Nanobody mutations against TonB

The target is the energy transducer TonB from Prevotella histicola: MPSYRGGYTTFLHDFSTNFQYSNQIDNNIQTNIVVQYVINKKGRLVGARIFNKEDKDLSCFDKAVLEALEKVQNWTPGEYHHKKVNVIIKQTIQIDMH

The starting nanobody, numbered sequentially rather than by an antibody scheme: QVQLVESGGGLVQAGGSLRLSCAASRRTFSLLTMAWFRQAPGKEREFVAKISNTGGTTTYGDSVKGRFTISRDNAEYLVYLQMDSLKPEDTAVYYCAAKFPIRLGRGLDGFVYWGQGTQVTVSS

The two are predicted to dock like this:
Amino acid sequence: MPSYRGGYTTFLHDFSTNFQYSNQIDNNIQTNIVVQYVINKKGRLVGARIFNKEDKDLSCFDKAVLEALEKVQNWTPGEYHHKKVNVIIKQTIQIDMH
Amino acid sequence: QVQLVESGGGLVQAGGSLRLSCAASRRTFSLLTMAWFRQAPGKEREFVAKISNTGGTTTYGDSVKGRFTISRDNAEYLVYLQMDSLKPEDTAVYYCAAKFPIRLGRGLDGFVYWGQGTQVTVSS
Repeated sequence: MPSYRGGYTTFLHDFSTNFQYSNQIDNNIQTNIVVQYVINKKGRLVGARIFNKEDKDLSCFDKAVLEALEKVQNWTPGEYHHKKVNVIIKQTIQIDMH
Repeated sequence: QVQLVESGGGLVQAGGSLRLSCAASRRTFSLLTMAWFRQAPGKEREFVAKISNTGGTTTYGDSVKGRFTISRDNAEYLVYLQMDSLKPEDTAVYYCAAKFPIRLGRGLDGFVYWGQGTQVTVSS
């Protein structure tokens, strides 16, 4: 499996730094967003999308999530039998602004 | 990595007041939900209060509602806990903690940065 350099905390830091939904609504936002992306054999995150949405249905919030995700590139590639491989990741991101 | 350092603990008489401070080491502070937890000897760690990254939303544990106030100063990387009407039951080590507004999966509500704690003792 691919890993993010610096681990979970570093990923959260980098994602949050790049998350440009900066005027957060005073009402709490509590939502789960399922994203899908590829960590290719060169360790780059590519092809990020919302799993259950087509591009035409993306909200401004959805686009901010994908833009932040695409800016976090500190990955190591996955390996299978000691070879670097492309890996598809489906990940739930829980967003809780309360 | 963000470092959190609490200060302001001490000995106080019941009915008195005390203000705790928590200083953060980096401007990342302004992205974080900040919280106070406490732990008395022989008890589980207890949620006290939390404040959103902007300061617009605060939440309090039932045992401290109306007596404690959390606030933050993002320019100085500080979060405060004003404790009024203190009771002996408030005696504990108080911890500053921080989390990002996101987490991966359905896993733990991840307070990922923790201070070392400051002792508060309320005498009767």

All structures and binding effects here are computed, not measured, and may be mistaken.

What do T33->H, F100->S and Y113->F do to the nanobody? In CDR3, F100 rests against the target's helical L12, H13 and S16, and Y113 grazes target T9. In CDR1, T33 grazes target H98.

Prediction: The variant is expected to be a weaker binder, and no reliable complex emerges. Serine may be too small to cover the helix as phenylalanine does, though any of the mutations could be responsible.

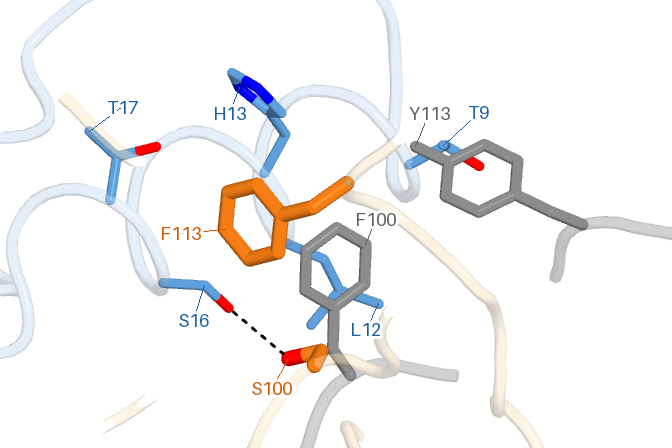
F100->S and Y113->F near target T9, L12, H13 and S16, with old side chains gray, new ones orange and target residues blue. The close-ups each come from a single predicted structure, whose polar contacts are dashed; the text counts only contacts that most of the models share.

What follows from F100->W, I102->L and R103->K, all in CDR3? F100 covers the target helix, I102 touches target F15, and R103 hydrogen-bonds to target Q94, including backbone to backbone.

Prediction: The calculation disfavors this step and cannot place the binder with confidence. Each mutation preserves chemical class, so shape may matter along this loop.

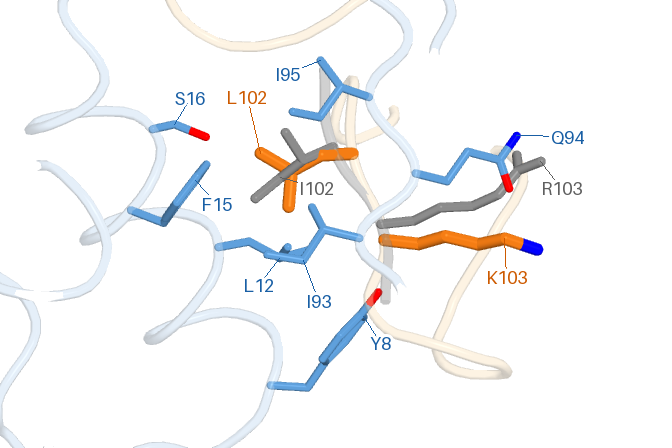
I102->L and R103->K near target F15, I93, Q94 and I95.

How does the binder fare with L31->A, F100->T and G105->N? L31 in CDR1 touches target S16 beside F100, while G105 in CDR3 bonds backbone to backbone with target T92.

Prediction: Predicted affinity decreases, and the binding mode is uncertain. Shrinking both residues that meet S16 could leave the helix poorly covered.

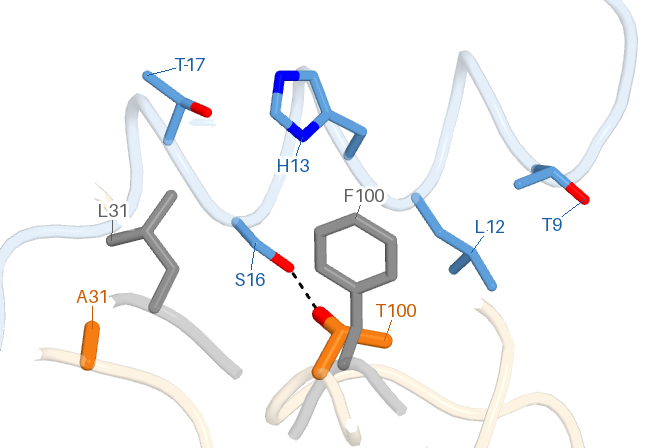
F100->T and L31->A near target L12, H13 and S16.

What is the effect of N53->H, F100->Y and L104->Q? N53 in CDR2 has no lasting contact, and F100 lies on the helix. L104 in CDR3 nestles against target Y8, F11 and Q91, with a backbone hydrogen bond to Y8.

Prediction: These mutations are predicted to diminish binding, with no trustworthy structure to inspect. Polar glutamine may suit the aromatic patch less well than leucine.

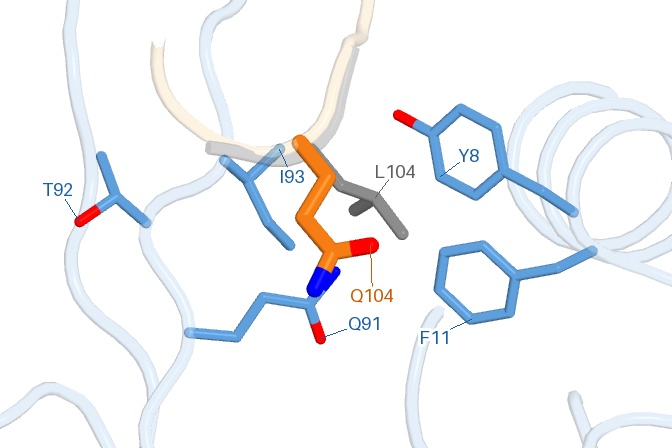
L104->Q near target Y8, F11 and Q91.

What happens with F100->W, L104->R and R106->N? F100 and L104 cover target helix residues and the aromatic patch, while R106 in CDR3 has no steady partner.

Prediction: A weaker binder is expected, with its position unresolved. Putting a charge among the target's aromatic rings is one plausible cost.

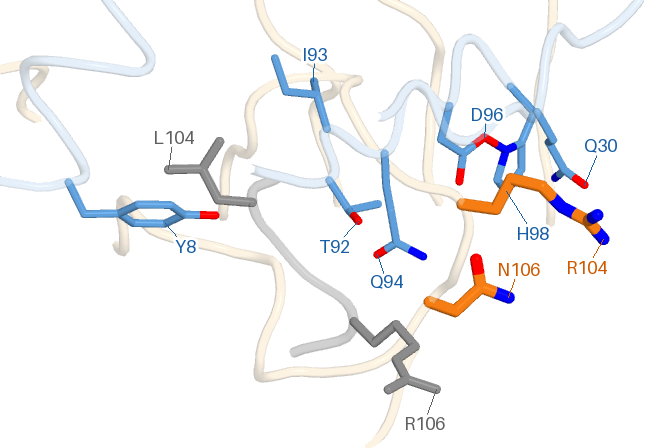
L104->R and R106->N, overlaid on the parent's pose, with target Y8, T92, I93 and Q94.

Where do F100->T, P101->V and G105->D lead? F100 spans target L12, H13 and S16. P101 touches target D96 and M97 and pairs with the D96 backbone, as G105 does with T92.

Prediction: Predicted affinity is about unchanged, and the parent sequence stays. T100 reaches only L12, V101 preserves proline's contacts, and D105 adds hydrogen bonds to target Q91 and T92. Binder N53 and T54 also bond to the target's H98 backbone. These gains may offset the reduced helix coverage.

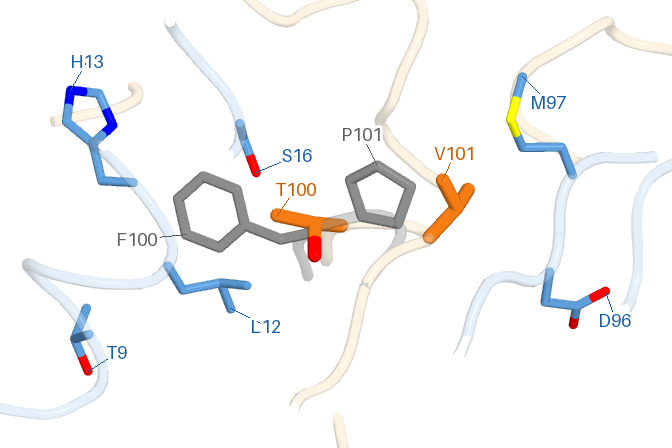
P101->V and F100->T near target L12, H13, S16, D96 and M97.

What comes of N53->H, F100->M and R103->L? N53 has no regular contact, F100 sits on the helix, and R103 bonds to target Q94.

Prediction: The step is disfavored by the calculation, which finds no convincing pose. Leucine cannot form side-chain hydrogen bonds and methionine lacks a flat ring, but their effects cannot be separated.

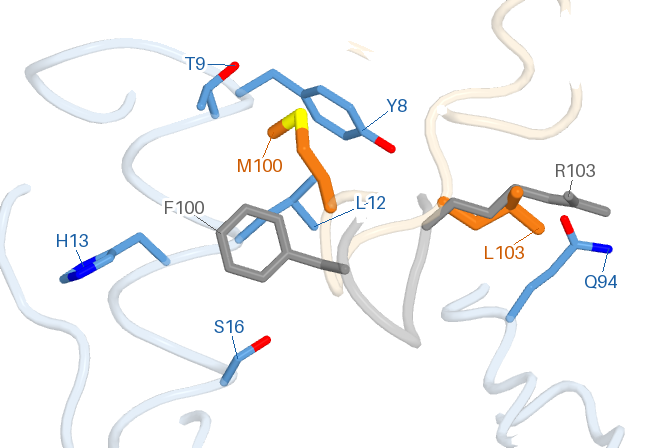
R103->L and F100->M, overlaid on the parent's pose, with target L12, H13, S16 and Q94.

How do S30->R, N53->P and R103->N affect binding? S30 in CDR1 and N53 in CDR2 make no lasting contact, while R103 both touches and bonds to target Q94.

Prediction: The variant is expected to be a much stronger binder and becomes the parent sequence. N103 keeps the backbone pairing with Q94 and touches target L12, while R30 and P53 have no steady partners. Binder K50 and K99 gain salt bridges to target D96, and I102 reaches target F19, although G105 loses its bond to T92. The loops may have settled into a closer fit, but no single mutation can be credited.

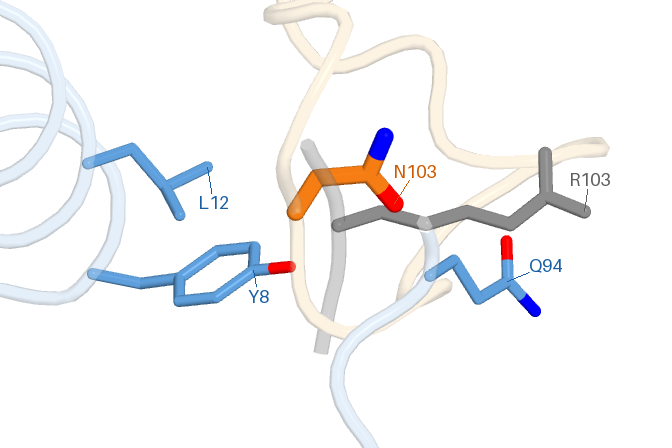
R103->N near target Y8, L12 and Q94.

What do F100->P, I102->L and R106->S bring about? F100 covers the helix, I102 sits among target F15, F19 and I95, and R106 leans on target Y8.

Prediction: Predicted affinity decreases sharply, and no dependable complex forms. Proline restricts the backbone and removes the ring, while leucine's different branching may fit the hydrophobic cluster poorly.

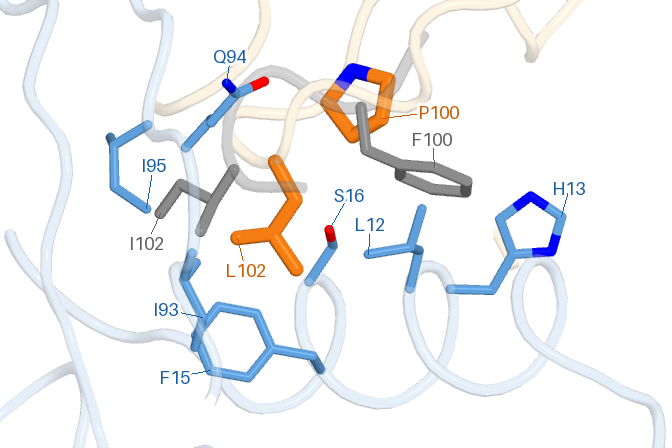
I102->L and F100->P near target L12, H13, F15, S16 and I95.

What results from T33->Y and F100->W? T33 has no persistent contact, and F100 meets target L12, H13 and S16.

Prediction: The pair is predicted to diminish binding. W100 retains the helix contacts, and Y33 touches target M97 and H98, bonding to the H98 backbone. However, binder K50 loses its salt bridge to D96 and T57 leaves H98. The added bulk may displace useful neighboring contacts.

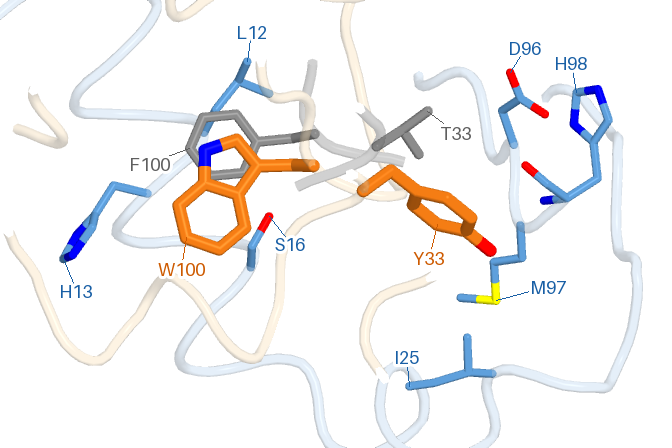
F100->W and T33->Y near target L12, H13, S16, M97 and H98.

How does the design respond to N103->D and R106->D? N103 pairs with the target's Q94 backbone and touches L12, while R106 rests on target Y8.

Prediction: The calculation disfavors the pair. D103 keeps the backbone pairing but leaves L12, and D106 only brushes target Q91. Binder G105 regains its bond to T92, but K99 loses its salt bridge to D96. Extra negative charge may be unwelcome in a loop facing that acidic residue.

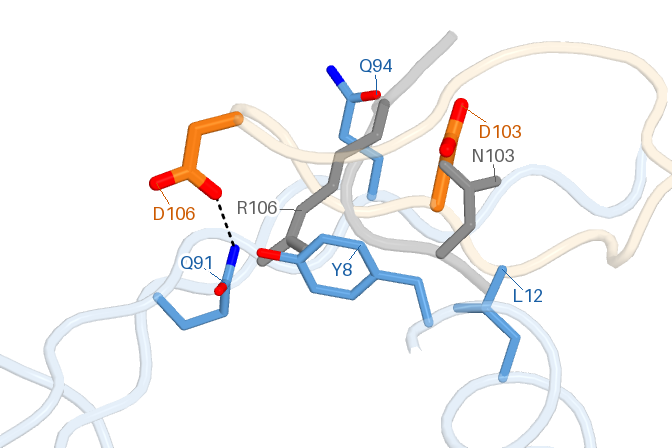
N103->D and R106->D near target Y8, L12, Q91 and Q94.

What is the outcome of T33->I, K50->S and G105->R? T33 has no stable partner, K50 in CDR2 forms a salt bridge with target D96, and G105 skims target Y8 and Q94.

Prediction: This is expected to be a weaker binder. I33 reaches target M97 and H98, and R105 touches Y8 with a backbone hydrogen bond, but S50 merely grazes H98. Losing the salt bridge, along with binder T57's contact with H98 and R106's with Y8, probably outweighs the additions.

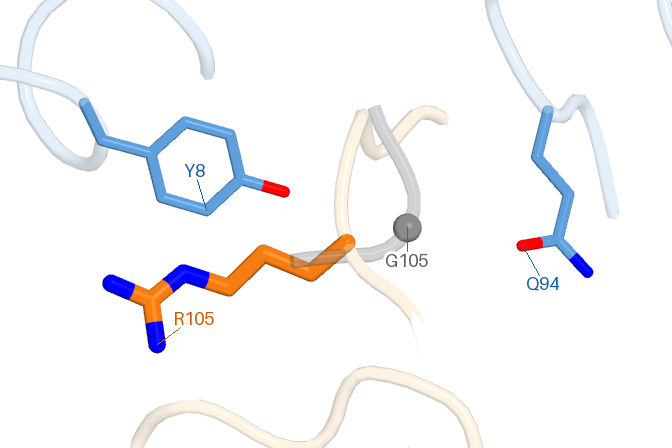
G105->R near target Y8 and Q94.

What happens with T33->A, P53->H and F100->M? Neither T33 nor P53 touches the target consistently, while F100 lies against its helix.

Prediction: The step is strongly disfavored by the calculation, and the binder's placement is uncertain. Methionine may cover the helix less well, or replacing proline may loosen CDR2.

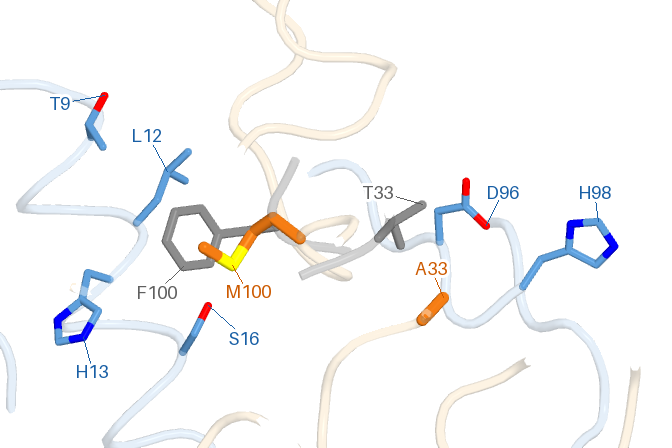
F100->M and T33->A near target L12, H13, S16 and H98.

What follows from S52->E, F100->E and I102->Y? S52 in CDR2 has no steady contact, F100 covers the helix, and I102 meets target F15, F19 and I95.

Prediction: A far weaker binder is expected, with no credible pose. Glutamate would put a charge beside target L12, and tyrosine could crowd the hydrophobic cluster.

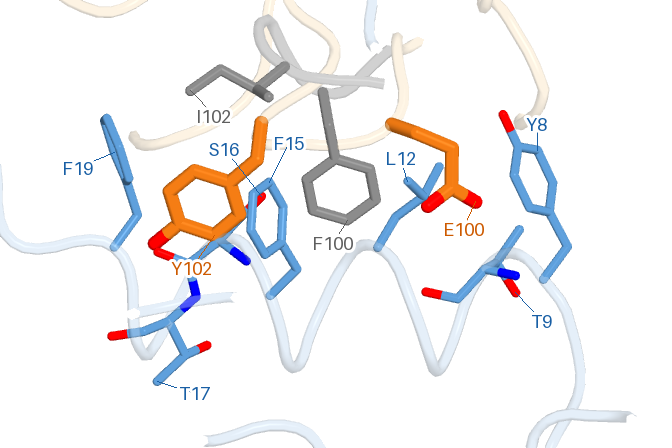
I102->Y and F100->E, overlaid on the parent's pose, with target L12, F15, S16 and F19.

What do L31->I and P101->I do? L31 brushes target T17, while P101 touches target M97 and pairs with the D96 backbone.

Prediction: They are predicted to boost binding, and both enter the parent sequence. I31 rests on target H13, and I101 keeps the backbone pairing. Binder I102 gains contacts with target S16 and I93, including a backbone hydrogen bond to S16, but leaves I95, and L104 loses its bond to Y8. Removing proline may let CDR3 settle against the helix, although neither mutation is tested alone.

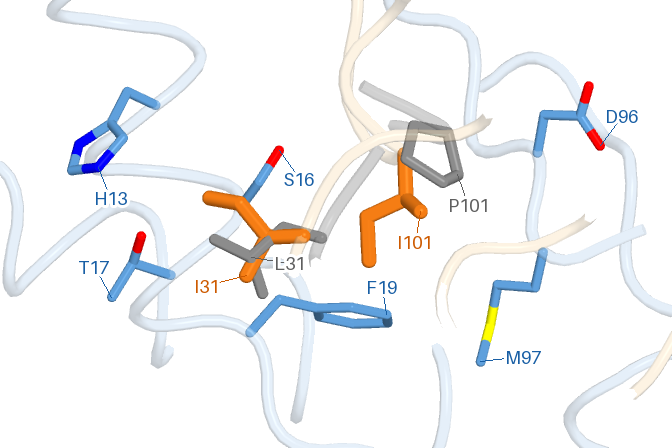
P101->I and L31->I near target H13, S16, T17, D96 and M97.

How does the binder fare with I31->K, G56->R and K99->R? I31 touches target H13, and G56 in CDR2 has no regular contact. K99 in CDR3 hydrogen-bonds to target Q94 and forms a salt bridge with D96.

Prediction: Predicted affinity decreases. K31 only grazes target T17, R56 touches target D26, and R99 retains the salt bridge. Binder positions 99, 103 and 109 all lose hydrogen bonds to Q94, so arginine may disturb a network that lysine fits.

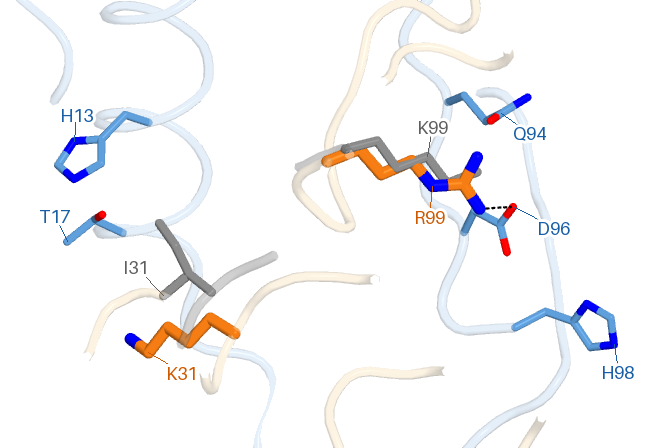
K99->R and I31->K near target H13, T17, Q94 and D96.

What is the effect of G56->R, T57->W and R106->Y? G56 lacks a steady partner, T57 in CDR2 touches target H98, and R106 skims target Q91.

Prediction: The calculation favors this step, which becomes the parent sequence. R56 hydrogen-bonds to target Q24. W57 spreads across target D26, N27, N28 and H98 and bonds to the N27 backbone, while Y106 still only skims Q91. Binder I31 reaches target I25, and S52 and P53 reach D26. Broader coverage of this target loop probably explains the gain, though the mutations' shares are unknown.

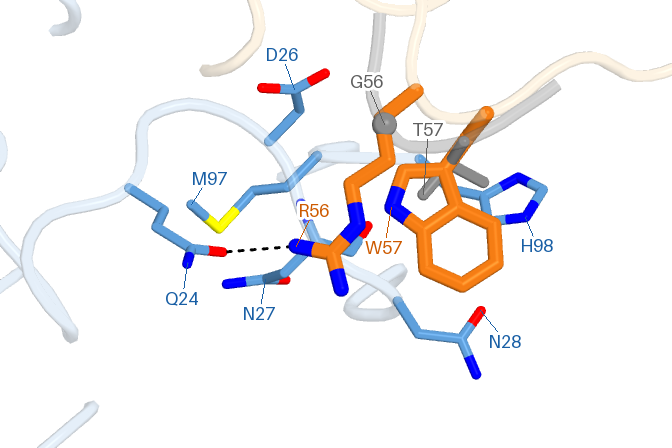
T57->W and G56->R near target Q24, D26, N27, N28 and H98.

Where do S52->N, F100->L and N103->V lead? S52 hydrogen-bonds to target D26, F100 covers the helix, and N103 bonds to target Q94, including backbone to backbone.

Prediction: They are predicted to diminish binding greatly, so the parent sequence stays. L100 keeps the helix contacts, but N52 trades D26 for target H98, and V103 loses its side-chain bond to Q94. Binder K50's salt bridge also disappears, as do the contacts of I31 and P53 with target I25. Disrupted polar pairing is a likely cause.

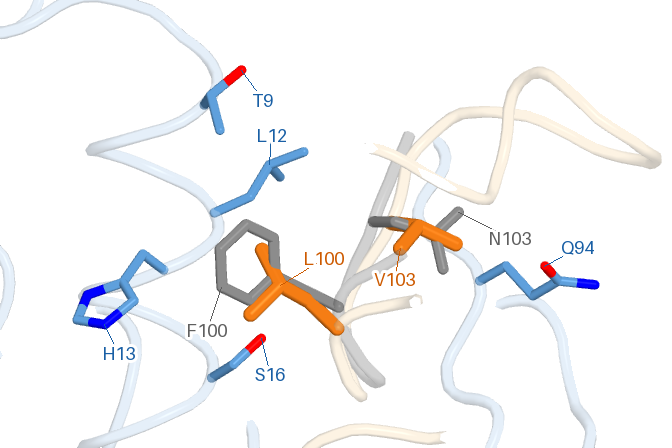
F100->L and N103->V near target L12, H13, S16 and Q94.

The best design overall carries S30->R, L31->I, N53->P, G56->R, T57->W, P101->I, R103->N and R106->Y. It has a confidently modelled interface and is expected to be a much stronger binder than the start.

Its sequence is: QVQLVESGGGLVQAGGSLRLSCAASRRTFRILTMAWFRQAPGKEREFVAKISPTGRWTTYGDSVKGRFTISRDNAEYLVYLQMDSLKPEDTAVYYCAAKFIINLGYGLDGFVYWGQGTQVTVSS

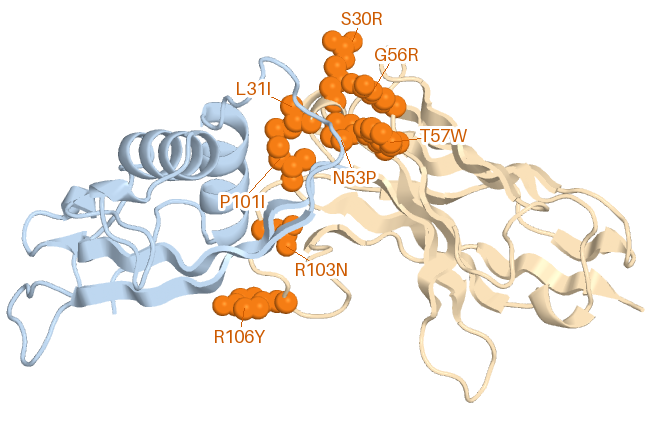
The final complex, with the target pale blue, the binder pale orange and side chains that differ from the start as orange spheres.

Against this target, the predictions favor a hydrophobic CDR3, with F100 on target L12, H13 and S16, I102 among F15, F19 and I95, and L104 beside Y8. No step replacing these binder residues is favored, although other mutations always accompany the replacement and one variant with T100 holds level. Binder I101 and N103 pair with the backbone of target D96 and Q94. Lysines at 50 and 99 complement D96, while N103's small polar side chain suits Q94.

The predictions also favor covering the target loop from Q24 to N28, with I31 and P53 against I25, the hydroxyls of S52 and T54 at D26, R56 at Q24, and a broad aromatic side chain at 57. They argue against charged or polar replacements at 104, paired acids at 103 and 106, and extra bulk, as at 33, that comes with the loss of a salt bridge to D96.